Biochemist: A phenylalanine sits on an acidic loop of our target, Immunity protein 26, facing a 91-residue minibinder.

The target is: MHTTNYYNTFIEVSEDCPVFESEIPQQKGDNKSVALLQFEMISHNPYKYTSDEVLFNIYVLRNNLSPNQKEKEKFFSKGQACLRASPLGKRYGWGIHFDENGRMALYNLDSPEYQKLKGDISLTHLKAMRNKRR

The starting binder is: NEEEQKKLVKKQVKELAKIAQKLVEAYRKNPDKDSKEYQKLFKKLVKQYLKIKQNADYKIMKKILAMLKRIFNNGSDLDERIIKVLKQKAQ

Predicted complex (target, then binder):
Amino acid sequence: MHTTNYYNTFIEVSEDCPVFESEIPQQKGDNKSVALLQFEMISHNPYKYTSDEVLFNIYVLRNNLSPNQKEKEKFFSKGQACLRASPLGKRYGWGIHFDENGRMALYNLDSPEYQKLKGDISLTHLKAMRNKRR
Amino acid sequence: NEEEQKKLVKKQVKELAKIAQKLVEAYRKNPDKDSKEYQKLFKKLVKQYLKIKQNADYKIMKKILAMLKRIFNNGSDLDERIIKVLKQKAQ
């Protein structure tokens, strides 16, 4: 079984993130994008959910499934894209901190809290994936 | 109004970020600050930066420079020189 979880980790915005402060993903039309769903679930519930829980919940929601153990096992039987790939850090300027239990919260790149986490040497530090390849 | 002014600045900043990304890419492919492509992109960067300065206050301009430093980080000798020139042109 695969996992997307991180522990004691800060994912900084991507190197090429094109904003000077964080932005809330905009809904265009009747359906929320994956980025907006991730933003809402994480930002409204700081340190409540792990990455696996967020990704599975969104998968279930977008595919009109009933969540159950069988669907969870099917979903994680394959490698899933981690939150380093999320537009939240790639384009919208959100840092993601994962605590010791793998539960996460979002931080505006323009906040003092972001800078404290970025400077915290006790954490594992990653960057969101680049929007453009090198 | 204030909301529309902020939207304009954000749009202009995203264009600035695109130019900065192209400059980093051009320099990675050909590390020659005298090349025709580098000089063209550098002039576009300066022009766009000054355009934003007309619509944004000093606090926002500091944040935009921090964004540019992040984008240029992989070209370390590139970021310090470009930032110095942008500050000089903004005087």

How do they meet?

Structural biologist: All structures and binding effects here are a model's plausible guesses, not measurements. The binder's first and third helices cover the loop, with Val13, Ile60, Lys63 and Ile64 around target Phe20. Each mutant is built from and compared with the reference, our best design so far.

Biochemist: How does the mutant with K14S, R28L, R70M and I71A compare in predicted affinity?

Structural biologist: It falls far short, with no reliable placement on the target. In the reference, binder Lys14 pairs with target Glu23, Arg28 lies against target Arg134, Arg70 hydrogen-bonds to the loop's backbone, and Ile71 grazes the loop. Serine and methionine cannot supply those polar bonds, but no single replacement can be blamed.

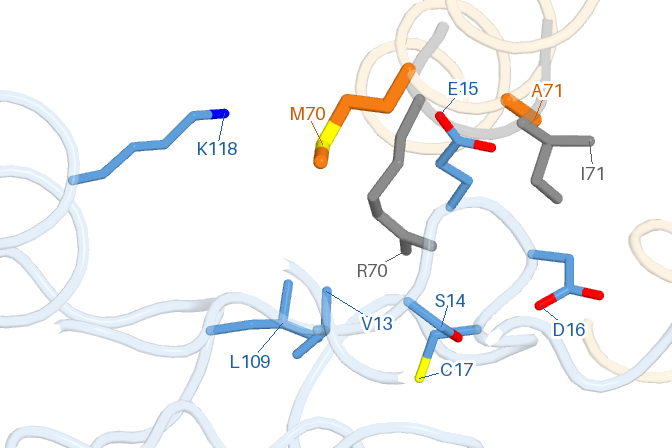
R70M and I71A are overlaid on the earlier pose near target Val13 to Cys17, with old side chains gray, new ones orange and target residues blue. The close-ups each come from a single predicted structure, whose polar contacts are dashed; the text counts only contacts that most of the models share.

Biochemist: Describe how R70I alone binds.

Structural biologist: Much more weakly, by prediction, and without a dependable pose. Binder Arg70 bonds to the backbone of target Ser14, Glu15, Cys17 and Val19. Arginine's broad tip can donate hydrogen bonds to several carbonyls at once, so it probably anchors the loop in a way that short, nonpolar isoleucine cannot.

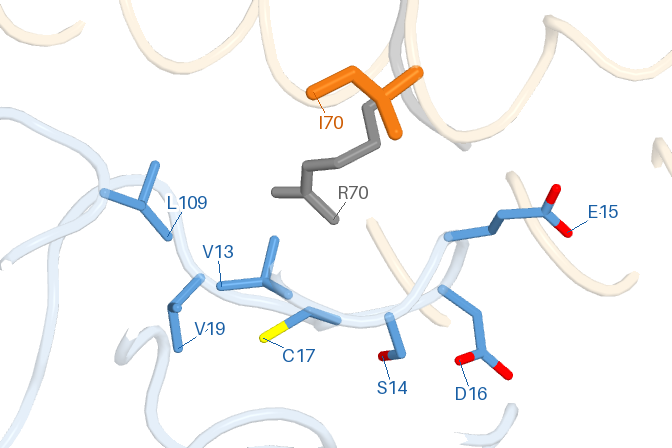
R70I is overlaid on the earlier pose beside target Ser14, Glu15, Cys17 and Val19.

Biochemist: Do K10W and A17I strengthen or weaken the complex?

Structural biologist: They weaken the modelled complex greatly, leaving its arrangement uncertain. Tryptophan cannot keep binder Lys10's salt bridge to target Glu21, and isoleucine may crowd target Pro18, where the binder's small Ala17 rests. Either could be responsible.

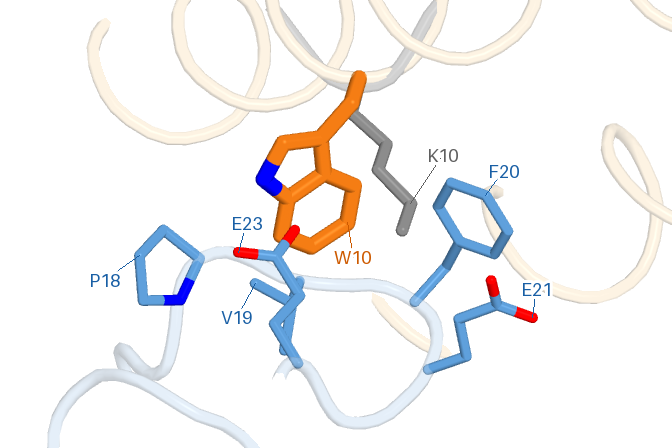
K10W is overlaid on the earlier pose near target Phe20, Glu21 and Glu23.

Biochemist: Is binding gained or reduced with K10L, K14L, A17G and K63F?

Structural biologist: Sharply reduced in the prediction, and no convincing complex emerges. Binder Lys10, Lys14 and Lys63 pair with target Glu21, Glu23 and Asp110 respectively, and hydrophobic replacements presumably suit those acids poorly. Glycine also removes the methyl group against target Pro18 and may loosen the helix.

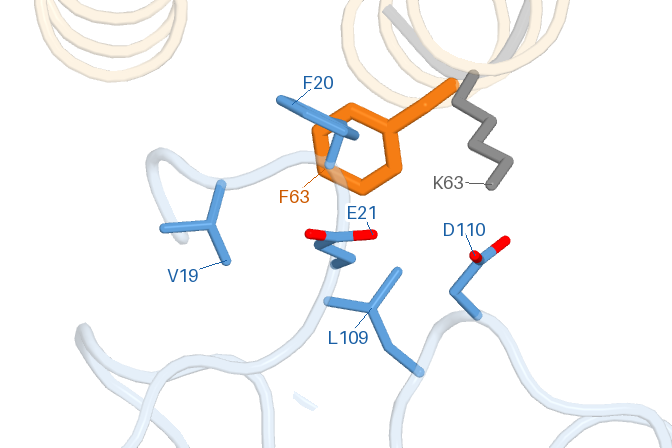
K63F is overlaid on the earlier pose near target Phe20, Glu21 and Asp110.

Biochemist: Give a verdict on I71V: tighter, looser or the same?

Structural biologist: Looser, as computed. Binder Ile71 only brushes target Glu15, Asp16 and Cys17, and valine no longer reaches Cys17. Next door, binder Arg70 loses its backbone bonds to target Ser14 and Glu15 and its packing against Cys17. A marginal contact may therefore help hold a neighbor in place.

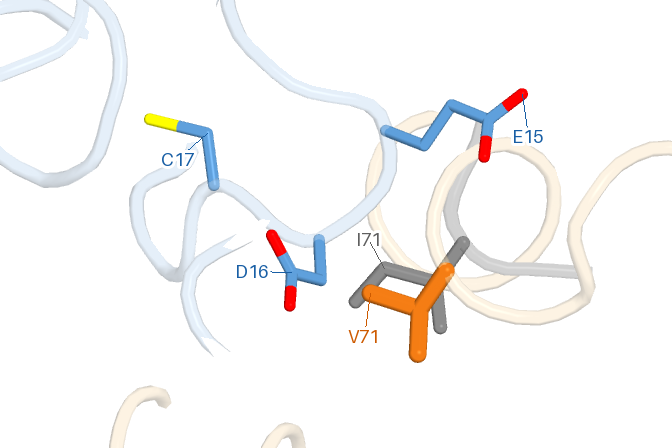
I71V is shown beside target Glu15, Asp16 and Cys17.

Biochemist: How does R28L with I64W compare with the reference?

Structural biologist: Its expected affinity falls far short, and its position is unresolved. Binder Ile64 sits against target Phe20, where tryptophan may be too bulky. The binder's contact with target Arg134 through Arg28 is altered too, so the cause stays open.

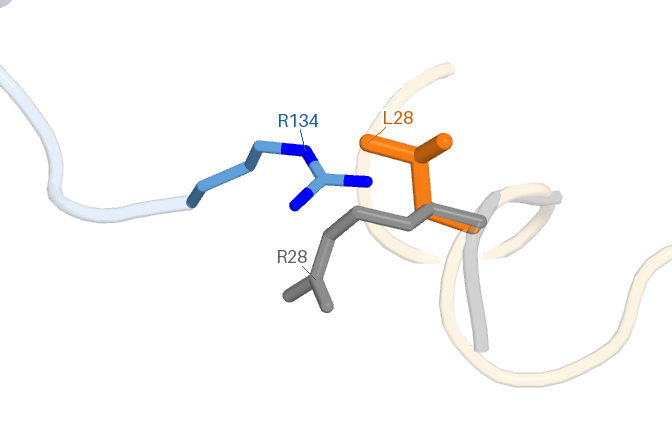
R28L is shown with target Arg134.

Biochemist: How does the mutant with K14R and Q21N bind?

Structural biologist: More tightly, the model predicts, so it becomes the reference. Binder Arg14 keeps the salt bridge to target Glu23 and adds a hydrogen bond to the backbone of target Arg91, despite their like charges. Binder Asn21 retains glutamine's bond to the backbone of target Asp16, while binder Met67 shifts from target Pro18 to Phe20. The added bond is a plausible cause, though neither replacement is tested alone.

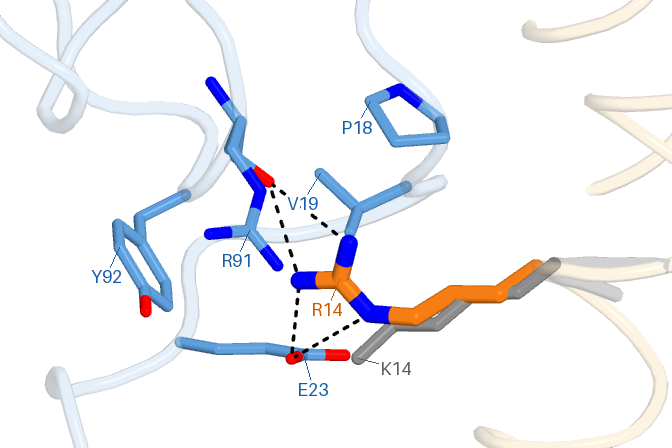
K14R is shown among target Pro18, Val19, Glu23 and Arg91.

Biochemist: Does R28E strengthen or weaken the complex?

Structural biologist: It strengthens the predicted complex and is carried forward. Binder Arg28 puts a positive charge beside target Arg134. Glutamate keeps the contact and forms a salt bridge, so the gain probably comes from turning repulsion into attraction.

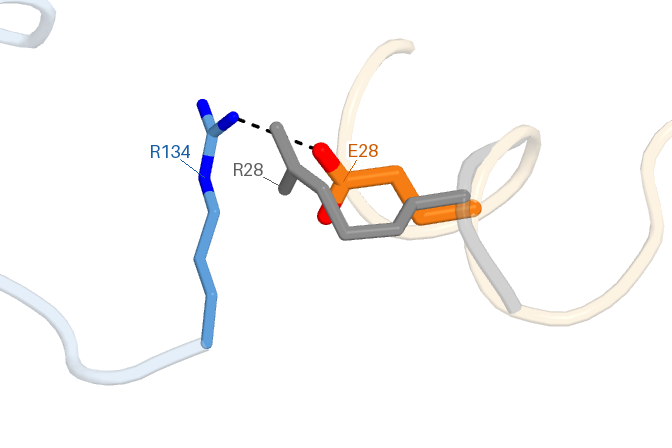
R28E is shown beside target Arg134.

Biochemist: Is binding gained or reduced with V13I, R14K, E28K and M67A?

Structural biologist: Predicted binding is greatly reduced, with no trustworthy pose. The mutant gives up the arginine that reaches target Arg91 and restores a positive charge opposite target Arg134. It also alters binder Val13 against target Phe20 and truncates binder Met67, which covers target Val19 and Phe20. Any of these could contribute.

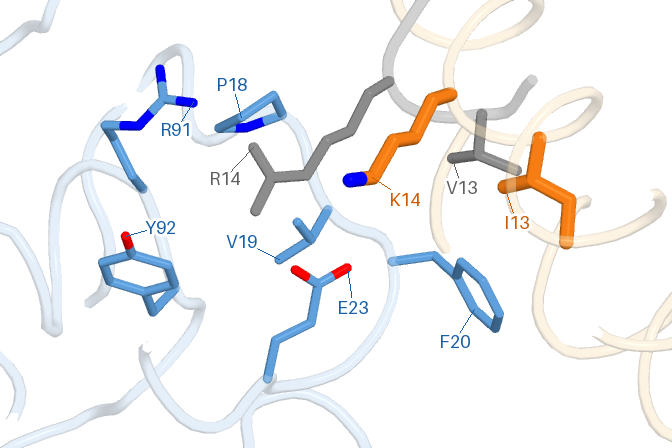
R14K and V13I are shown with target Pro18, Phe20, Glu23 and Arg91.

Biochemist: Your verdict on N21H with V24Y: tighter, looser or the same?

Structural biologist: Looser in the model. Binder His21 touches target Asp16 and Lys132 but lacks asparagine's backbone bond. Binder Tyr24 loses valine's contact with target Arg134, and binder Glu28 stops packing against that arginine. Binder Met67 also leaves target Phe20, and new contacts with target Pro18 and Glu23 apparently do not compensate.

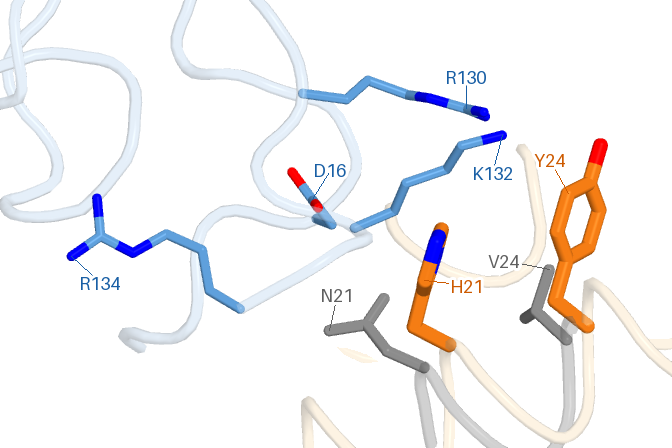
N21H and V24Y are shown near target Asp16, Lys132 and Arg134.

Biochemist: How does the mutant with E4A, K6R, V13G and E25D compare in affinity?

Structural biologist: It is predicted to outperform the reference and takes its place. Binder Lys6 has no stable contact by this stage, whereas Arg6 pairs with target Glu21. Binder Asp25 forms a salt bridge with target Lys132, which glutamate only skims. Binder Gly13 largely withdraws from target Phe20 as binder Val9 comes against the ring, and binder Lys63 gains a bridge to target Glu21. Position 4 makes no lasting contact either way. The new charge pairs may explain the gain, but credit belongs to the set.

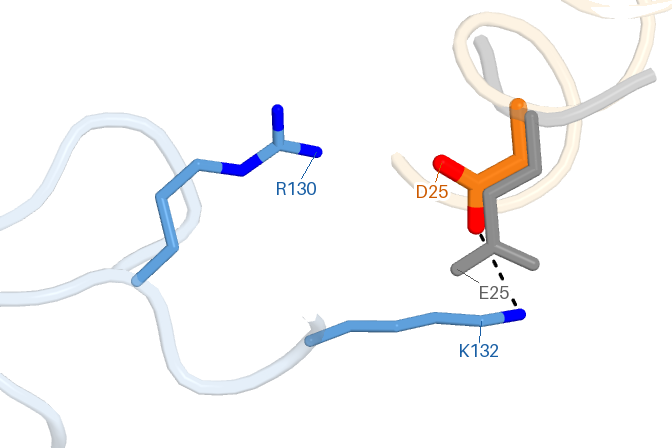
E25D is shown with target Arg130 and Lys132.

Biochemist: Describe binding with R6N, R14I, D25G and M67G.

Structural biologist: It is computed to be much weaker, with no clear docking arrangement. These replacements remove the charges that pair with target Glu21, Glu23 and Lys132, along with the methionine over target Val19 and Phe20. The glycines may also destabilize both contacting helices.

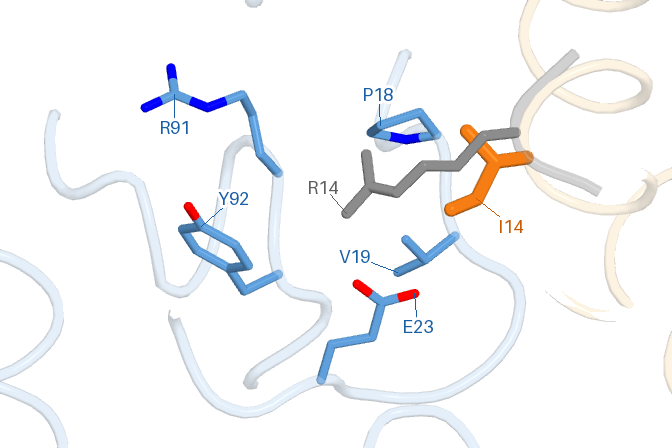
R14I is shown with target Pro18, Val19, Glu23 and Arg91.

Biochemist: Do G13Q and E28L strengthen or weaken the complex?

Structural biologist: They weaken it severely in the prediction. Binder Gln13 bonds to the backbone of target Pro18 and touches Phe20, but binder Val9 leaves that ring and Arg70 loses its backbone bond to target Glu15. Binder Leu28 still meets target Arg134, without a salt bridge. The new contacts seem to be worth less than those lost.

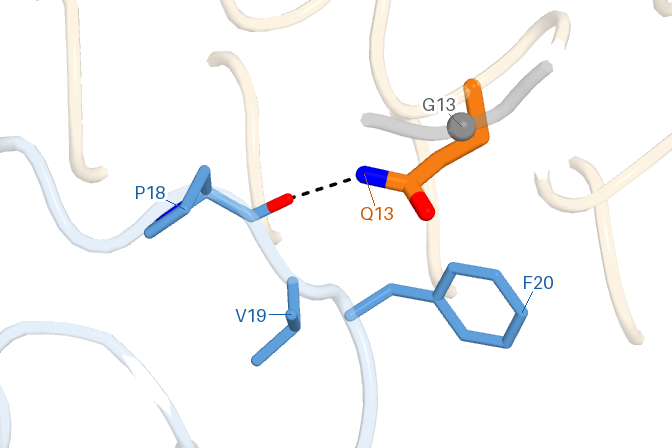
G13Q is shown beside target Pro18, Val19 and Phe20.

Biochemist: Is binding gained or reduced with R6Y, K10L, E28K and R70Y?

Structural biologist: Heavily reduced, according to the model, which cannot place the binder reliably. Binder Lys10 is only peripheral by now, but the other replacements remove the partners of target Glu21 and Arg134 and the arginine that holds the loop's backbone. Tyrosine's hydroxyl is unlikely to reproduce that network.

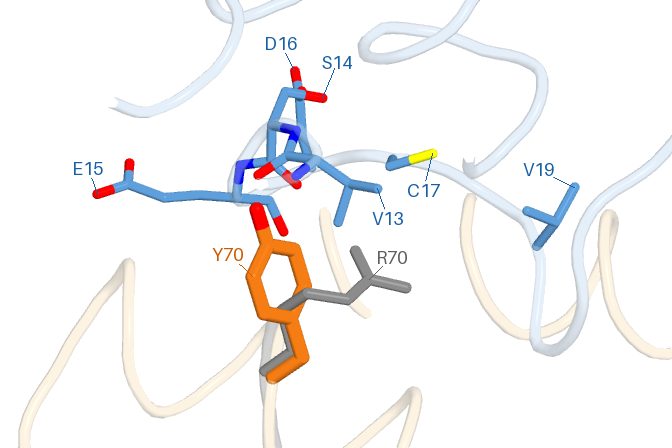
R70Y is overlaid on the earlier pose near target Ser14, Glu15, Cys17 and Val19.

Biochemist: Tighter, looser or the same with R14K, R70K, I71L and N74S?

Structural biologist: Far looser, by prediction, with no settled pose. Lysines keep the charge of binder Arg14 and Arg70 but lack their hydrogen-bonding geometry, which suggests that charge alone is insufficient. However, binder Asn74's bond to target Glu15 and Ile71's light touch on the loop are also at stake.

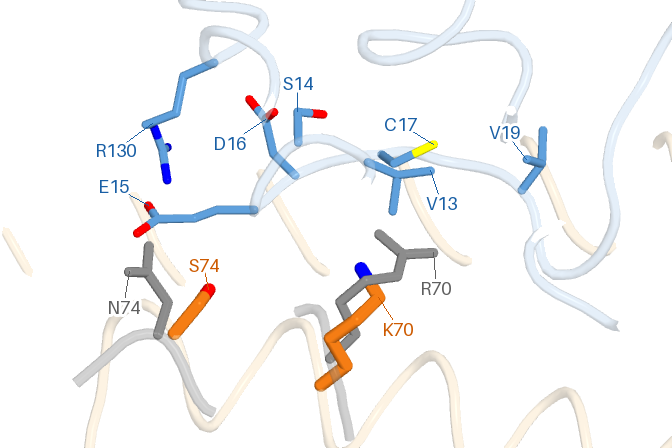
R70K and N74S are shown with target Ser14, Glu15, Cys17 and Val19.

Biochemist: How does the mutant with D25P, R70F, I71K and N74F compare?

Structural biologist: Its predicted affinity falls far short. Binder Lys71 gains a backbone bond to target Cys17, but Pro25, Phe70 and Phe74 make no sustained contact. The bridge to target Lys132, the arginine's backbone network and the asparagine's bond to target Glu15 all disappear. Binder Glu28 also ends up near the like-charged target Glu15.

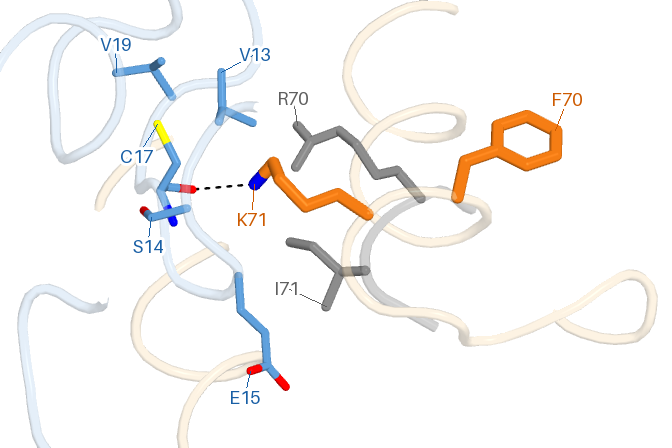
R70F and I71K are shown near target Ser14, Glu15 and Cys17, with the old binder overlaid on the new pose.

Biochemist: Which design comes out best overall?

Structural biologist: The one carrying E4A, K6R, V13G, K14R, Q21N, E25D and R28E. It is predicted to bind far better than the start, with a confidently modelled interface.

Its sequence is: NEEAQRKLVKKQGRELAKIANKLVDAYEKNPDKDSKEYQKLFKKLVKQYLKIKQNADYKIMKKILAMLKRIFNNGSDLDERIIKVLKQKAQ

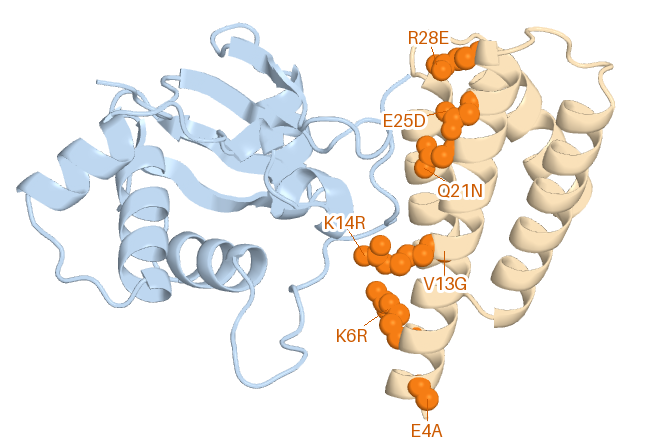
The final complex shows the target in pale blue and the binder in pale orange, with side chains that differ from the start as orange spheres.

Biochemist: So what does this target want from a binder?

Structural biologist: The predictions favor arginine at binder position 70, bonded to the loop's backbone, with isoleucine rather than valine beside it at 71. Binder Asn21 and Asn74 add hydrogen bonds to target Asp16 and Glu15. Binder Val9, Ile60, Ile64 and Met67 give target Phe20 a nonpolar surround, while small Ala17 meets target Pro18, though none is tested alone.

Around that center, they favor matched charges: binder Arg6, Arg14 and Lys63 toward target Glu21, Glu23 and Asp110, and binder Asp25 and Glu28 toward target Lys132 and Arg134. They argue most directly against replacing binder Arg70 or putting a positive charge at 28. Less certainly, since those replacements come in groups, they disfavor trading salt bridges for hydrophobic side chains, truncating binder Met67, or adding bulk at binder positions 13, 17, 24 and 64.